Q: The target is chorismate mutase from Maribacter: MQTEAVYSSDLTFNLEIWKRELKFHLSELDMFQKKLEEIAGREDNGQSSLDLENFQNRILIERDAIGKLLHRCRAKLGNLHSADHYKNIDGQVQYEKRPLYDDLKHYIKLHYDFKEDIMEFFLKWL

The starting binder is a nanobody: QVQLVESGGGLVQAGGSLRLSCAASGSISSFAEMGWYRQAPGKQRELVAAISGDGSTNYADSVKGRFTLSRDNAKNTVYLQMNSLKPEDTAVYYCNVDYAEEYWGQGTQVTVSS

Modelled complex:
Amino acid sequence: MQTEAVYSSDLTFNLEIWKRELKFHLSELDMFQKKLEEIAGREDNGQSSLDLENFQNRILIERDAIGKLLHRCRAKLGNLHSADHYKNIDGQVQYEKRPLYDDLKHYIKLHYDFKEDIMEFFLKWL
Amino acid sequence: QVQLVESGGGLVQAGGSLRLSCAASGSISSFAEMGWYRQAPGKQRELVAAISGDGSTNYADSVKGRFTLSRDNAKNTVYLQMNSLKPEDTAVYYCNVDYAEEYWGQGTQVTVSS
């Protein structure tokens, strides 16, 4: 465990852009889910039904993972507001830099791997 | 479009209890985070309690052990049980739902008299 003193404003900035990234991924997953549902409604998609189920399961897993990361971001932002009325020139808090960021980076990569797979699948339906 | 309606606020003596409810009208993802923020006059809005889709909770340090957040996904409703209330808890309490989009309630006043 490695905490370091960081400026509250810098930590707030980073948590906010991480939160924005995660919410963008959620909107993408919503778009993909809608398209999968459209494809599933077609009468002649029998040989695609296993792929559809697999992609829908991956979306559920990603939504759960993103939700947990967003919850962690929101928790740290809430703690910063609780400490915030203490006004000083350094405005610093102790923060462990790597755990949340490393988890975020890992899920960003998983999301892009998923996007490659699902866009290849959508190509089959052109 | 989602509308959030808070209820349960009011005036209570220190040491008393209140239970806040927030009902969402409209479709909300079961993965959305729901919770409560509060804002006292002249202060910034601060987190009180939030619950994620998997049931994980986060509480402000100032309310831990006194407030309990719970969620009924079938009714799209979140509840905040507030026990051992202090004058410092006096604020407008806002319901929040956050997923890809963020929604806020109108707020409900909680006043704790000494």

How does it sit?

A: It lies against the target's helices. Binder Phe31 and Tyr99 meet target Arg63, while binder Glu33 and Asp98 form salt bridges with target Arg74. Numbering is sequential along each chain, not an antibody scheme. All structures and binding effects here are predicted, not measured.

Q: Binder Ser56, in CDR2, rests against target His71. Quick check on Ser56 to Thr: gain, loss, or wash?

A: A predicted wash, so the parent, the best design so far, stays. Threonine, another small hydroxyl residue, keeps that contact, and binder Gln44 picks up target His85.

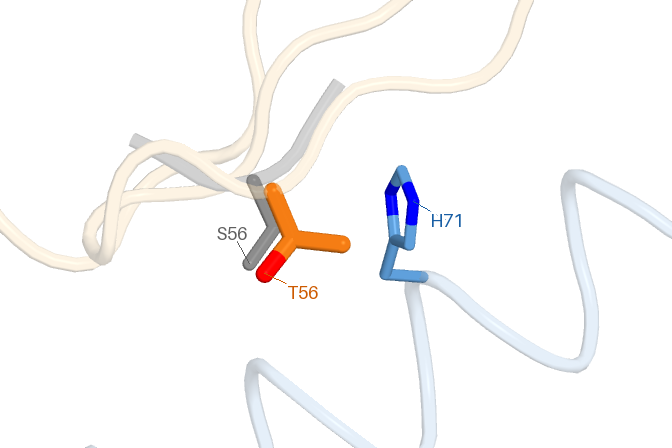
Binder Ser56 to Thr beside target His71, with the old side chain gray, the new orange and the target blue. Each close-up shows one of several predicted models, with close polar atoms joined by dashes; a bond that most other predictions lack is treated as absent in the text.

Q: Binder Phe31 in CDR1 touches target Leu60, Arg63 and Asp64. In CDR3, Tyr99 and Ala100 touch target Leu26, and Tyr99 hydrogen-bonds to target Arg63. What would you expect from Phe31 to Leu, Tyr99 to Phe and Ala100 to Tyr?

A: Expect weaker binding. The design has no reliable placement, and no single edit can be blamed.

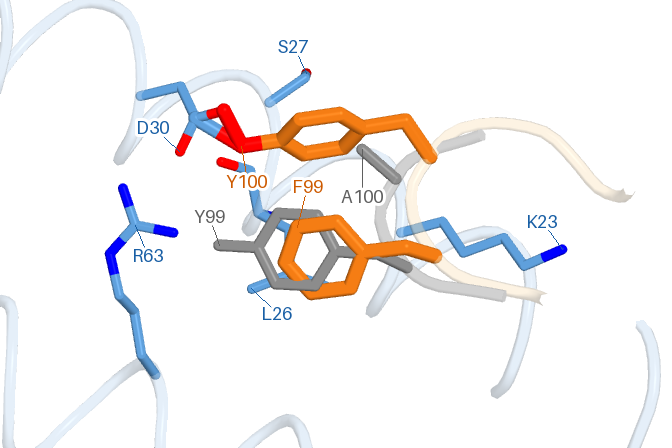
Binder Tyr99 to Phe and Ala100 to Tyr near target Lys23, Leu26 and Arg63.

Q: Does binder Tyr99 to Val alone undermine the parent's hold on target Leu26 and Arg63?

A: Yes, predicted binding weakens. The pose is uncertain, but valine may be too short to replace a ring.

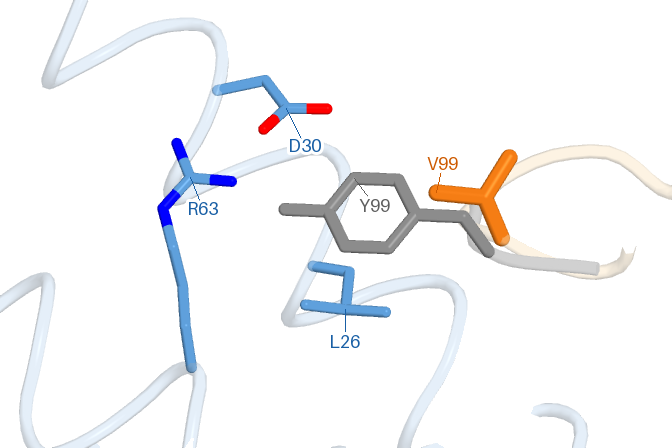
Binder Tyr99 to Val near target Leu26, Asp30 and Arg63.

Q: And Tyr99 to Phe alone, at those same contacts: gain, loss, or wash?

A: A large predicted gain, making this the parent. The hydrogen bond goes, but the ring nestles against target Leu26, Arg63, Gly67 and Leu70. This largely nonpolar patch probably suits a ring without a hydroxyl.

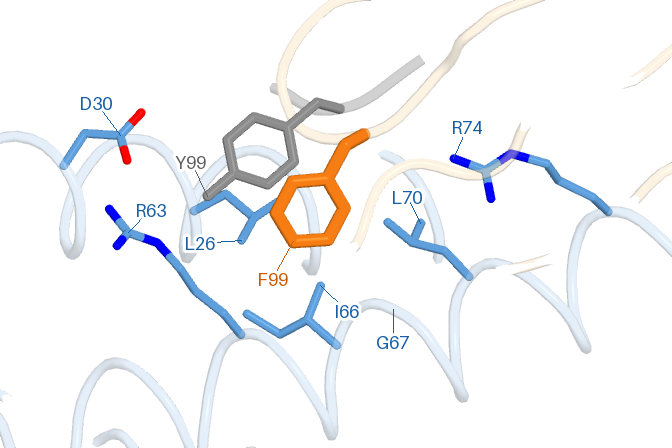
Binder Tyr99 to Phe among target Leu26, Arg63, Gly67 and Leu70.

Q: Binder Asp98 forms salt bridges with target Lys23 and Arg74, binder Ala100 touches target Leu26, and binder Glu102 grazes target Lys23. What should follow from Asp98 to Tyr, Ala100 to Gly and Glu102 to Thr?

A: Expect much weaker binding, with no dependable pose. Removing acids beside positive target residues is a plausible cause, though the edits are not separated.

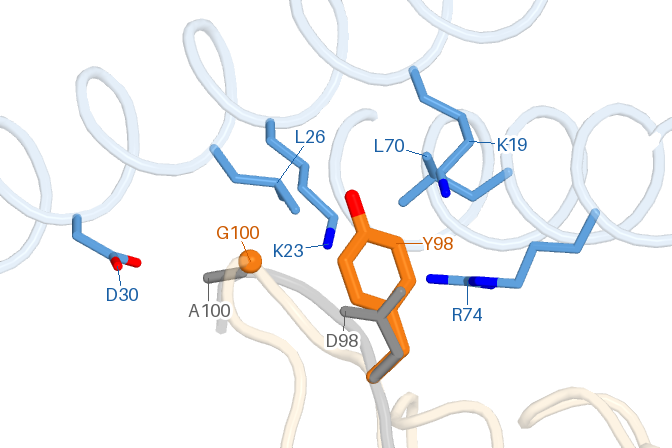
Binder Asp98 to Tyr and Ala100 to Gly, overlaid on the parent's pose, near target Lys23, Leu26 and Arg74.

Q: Binder Phe31 covers target Leu60, Arg63 and Asp64, and binder Ser52 meets target His71. Do Phe31 to Leu and Ser52 to Gly undermine the parent?

A: No, they improve predicted binding, and both carry forward. The leucine keeps target Arg63 and Asp64. The glycine only skims target His71, to which binder Ser56 now hydrogen-bonds. Extra room there may help, but neither edit is isolated.

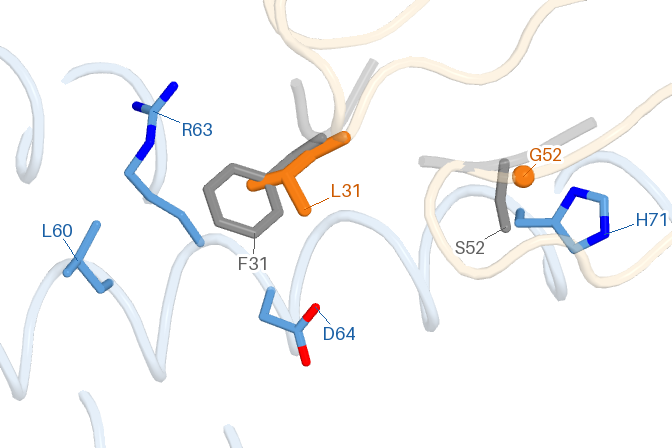
Binder Phe31 to Leu and Ser52 to Gly with target Leu60, Arg63, Asp64 and His71.

Q: Binder Glu33, in CDR1, hydrogen-bonds to target His71 and pairs with target Arg74. Glu33 to Arg: gain, loss, or wash?

A: A large predicted loss, without a clear pose. Reversing the charge probably turns attraction to target Arg74 into repulsion.

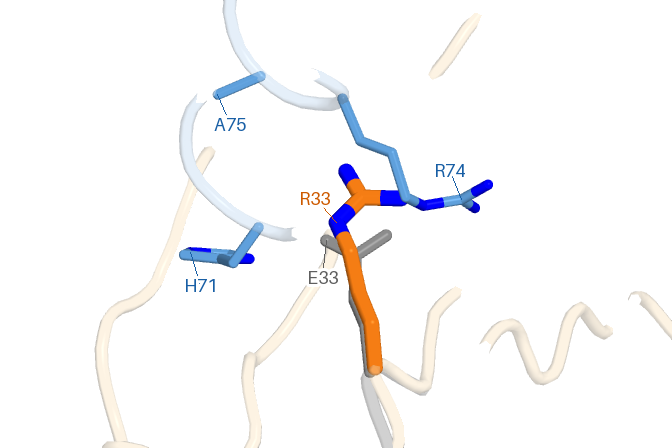
Binder Glu33 to Arg, overlaid on the parent's pose, near target His71 and Arg74.

Q: Binder Ser29 brushes target Arg63, and binder Thr57 brushes target His71. What would you expect from Ser29 to Glu and Thr57 to Asn, plus Glu33 to Gln at that salt bridge?

A: Expect far weaker binding. The placement is unresolved. Neutral glutamine cannot keep the salt bridge, a likely cost, although the other edits may contribute.

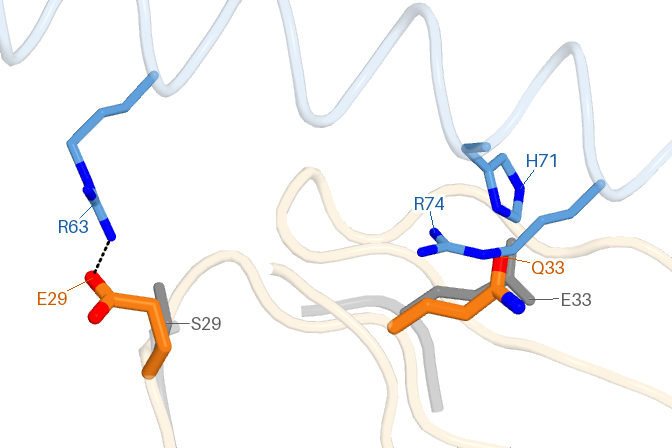
Binder Glu33 to Gln and Ser29 to Glu with target Arg63, His71 and Arg74.

Q: Does binder Phe99 to Trp undermine the parent's fit against target Leu26, Arg63, Gly67 and Leu70?

A: Yes, severely, by prediction. Tryptophan misses target Leu70, and contacts elsewhere with target Asp64, Lys68 and Arg74 are lost. The larger ring may shift the whole binder.

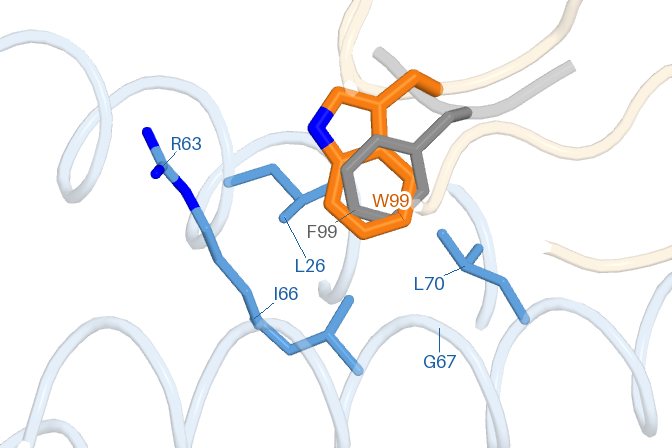
Binder Phe99 to Trp among target Leu26, Arg63, Gly67 and Leu70.

Q: Binder Leu31 touches target Arg63 and Asp64. Binder Ala50 grazes target His71, to which binder Ser56 hydrogen-bonds. Leu31 to Phe, Ala50 to Leu and Ser56 to Thr: gain, loss, or wash?

A: A predicted gain, and the new parent. Phenylalanine regains target Leu60, threonine leans on target His71, and leucine takes over binder Glu33's packing against target Arg74, leaving the salt bridge intact. Added nonpolar contact may explain it, but the credit belongs to the set.

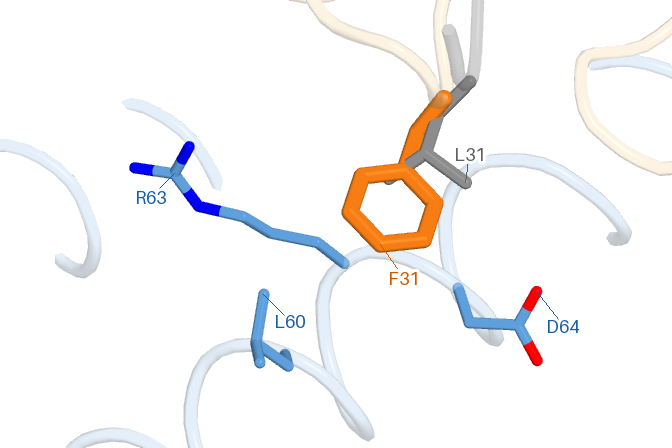
Binder Leu31 to Phe beside target Leu60, Arg63 and Asp64.

Q: Binder Glu33 still engages target His71 and Arg74. What would you expect from Glu33 to Tyr?

A: Expect much weaker binding. Tyrosine lies against target Arg74 but makes neither the salt bridge nor the hydrogen bond, and binder Ala100 leaves target Leu26. Packing apparently cannot replace the acid.

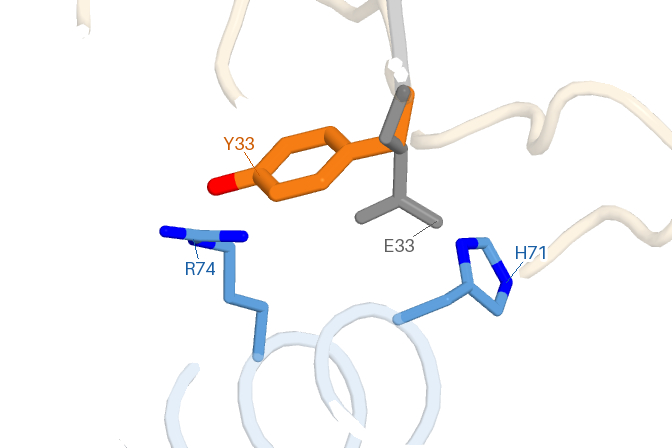
Binder Glu33 to Tyr beside target His71 and Arg74.

Q: Binder Phe31 reaches target Leu60, and binder Phe99 fills the patch between target Leu26 and Leu70. Do Phe31 to Leu and Phe99 to Tyr undermine that?

A: Yes, modelled binding weakens. Leucine loses target Leu60. Tyrosine keeps target Leu26 and hydrogen-bonds to target Arg63's backbone, but gives up the rest of the patch, consistent with the earlier preference for phenylalanine.

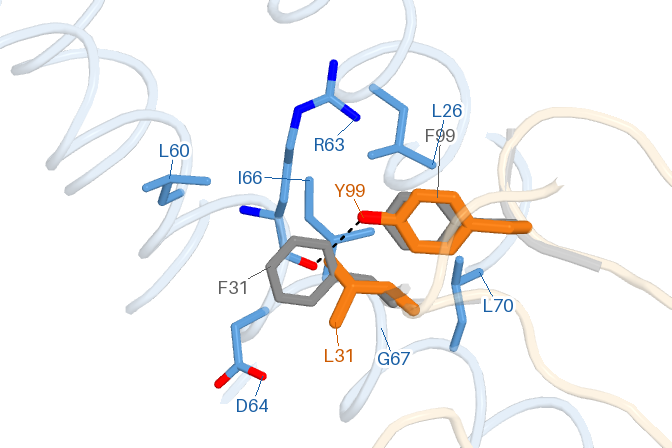
Binder Phe99 to Tyr and Phe31 to Leu with target Leu26, Leu60, Arg63 and Leu70.

Q: In CDR2, binder Gly52 skims target His71 and binder Asn58 touches target Ala75. Gly52 to His with Asn58 to Tyr: gain, loss, or wash?

A: A large predicted loss. Histidine reaches target Gly67 and tyrosine hydrogen-bonds to target Asn79, but binder Asn96 loses target Arg74 and binder Phe99 loses target Leu70. The added bulk may displace more valuable contacts.

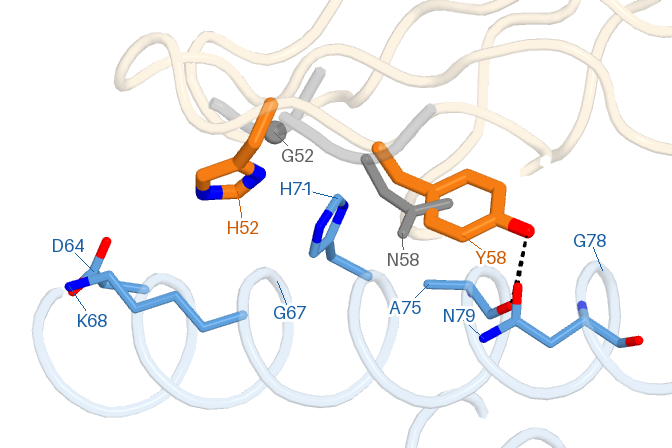
Binder Asn58 to Tyr and Gly52 to His with target Gly67, His71, Ala75 and Asn79.

Q: What if Gly52 to Thr, beside target His71, joins Phe31 to Leu and Phe99 to Tyr, whose parent rings both touch target Arg63?

A: Expect weaker binding. Threonine settles against target His71, but the other edits again give up target Leu60, Gly67 and Leu70, which probably costs more. Threonine's own effect is unclear.

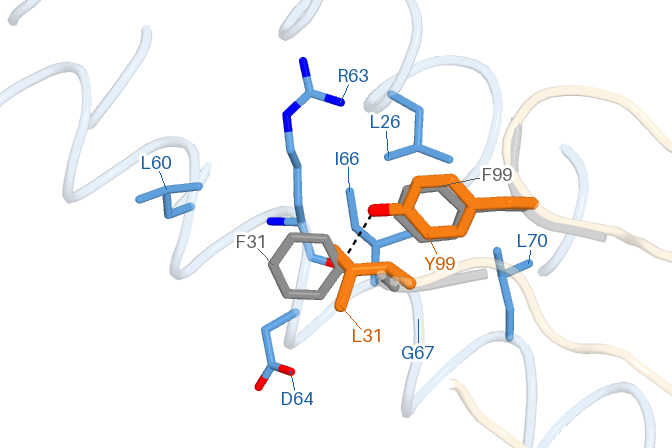
Binder Phe99 to Tyr and Phe31 to Leu near target Leu26, Leu60, Gly67 and Leu70.

Q: Binder Thr56 touches target His71, and binder Asn96 hydrogen-bonds to target Arg74. Do Thr56 to Tyr and Asn96 to Asp undermine the parent?

A: Yes, predicted binding falls, although tyrosine keeps target His71 and aspartate gains a salt bridge with target Arg74. Those contacts don't explain the drop, but binder Phe99 slipping off target Leu70 might.

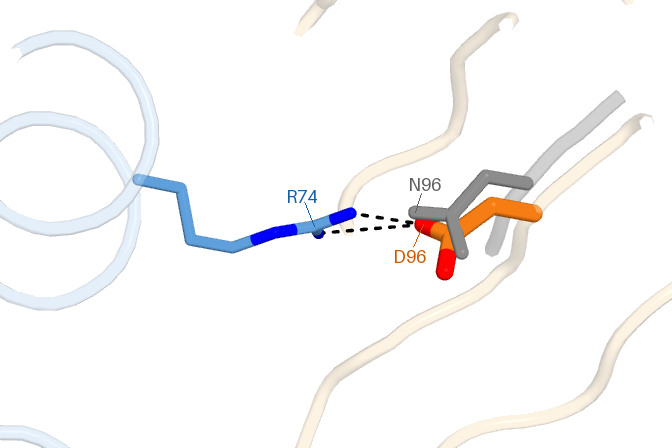
Binder Asn96 to Asp beside target Arg74.

Q: Besides filling its patch, binder Phe99 makes a backbone hydrogen bond to target Lys23. Phe99 to Ser: gain, loss, or wash?

A: A predicted loss. Serine only grazes target Lys23, Leu26 and Arg74, and hydrogen bonds around that arginine rearrange. It is probably too small and polar for the patch.

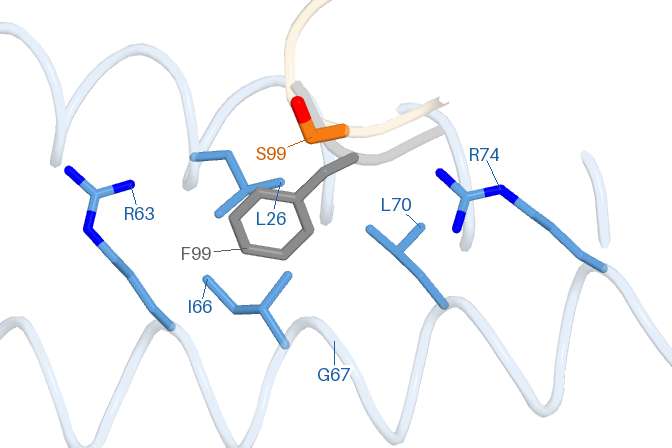
Binder Phe99 to Ser among target Leu26, Arg63, Leu70 and Arg74.

Q: Which design comes out best overall?

A: The one carrying Ala50 to Leu, Ser52 to Gly, Ser56 to Thr and Tyr99 to Phe: QVQLVESGGGLVQAGGSLRLSCAASGSISSFAEMGWYRQAPGKQRELVALIGGDGTTNYADSVKGRFTLSRDNAKNTVYLQMNSLKPEDTAVYYCNVDFAEEYWGQGTQVTVSS

It is predicted to bind far better than the start, with a confidently modelled interface.

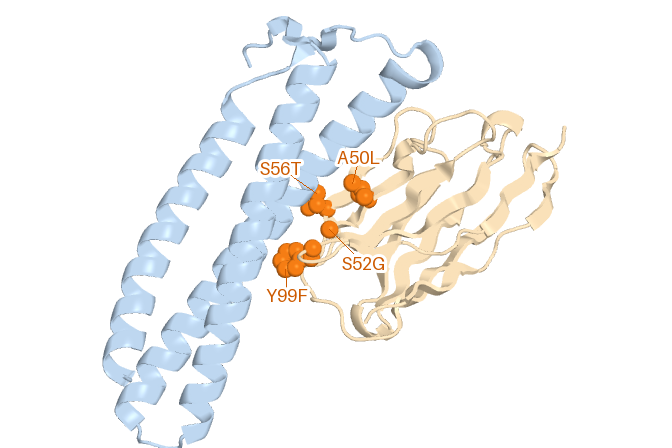
The final complex, with the target pale blue, the binder pale orange and side chains differing from the start as orange spheres.

Q: So what does this target want from a binder?

A: The predictions most clearly favor phenylalanine at binder position 99, against target Leu26, Arg63, Gly67 and Leu70, and glutamate at binder position 33, facing target His71 and Arg74. Less certainly, because these edits come in groups, they favor an acid at binder position 98 for target Lys23 and Arg74, nonpolar packing from binder Phe31 and Leu50, and compact binder residues at 52 and 56 beside target His71.

They disfavor removing those acids, and shrinking, enlarging or hydroxylating the side chain at binder position 99. They also argue against extra bulk or polar contacts that come at the expense of that ring's fit.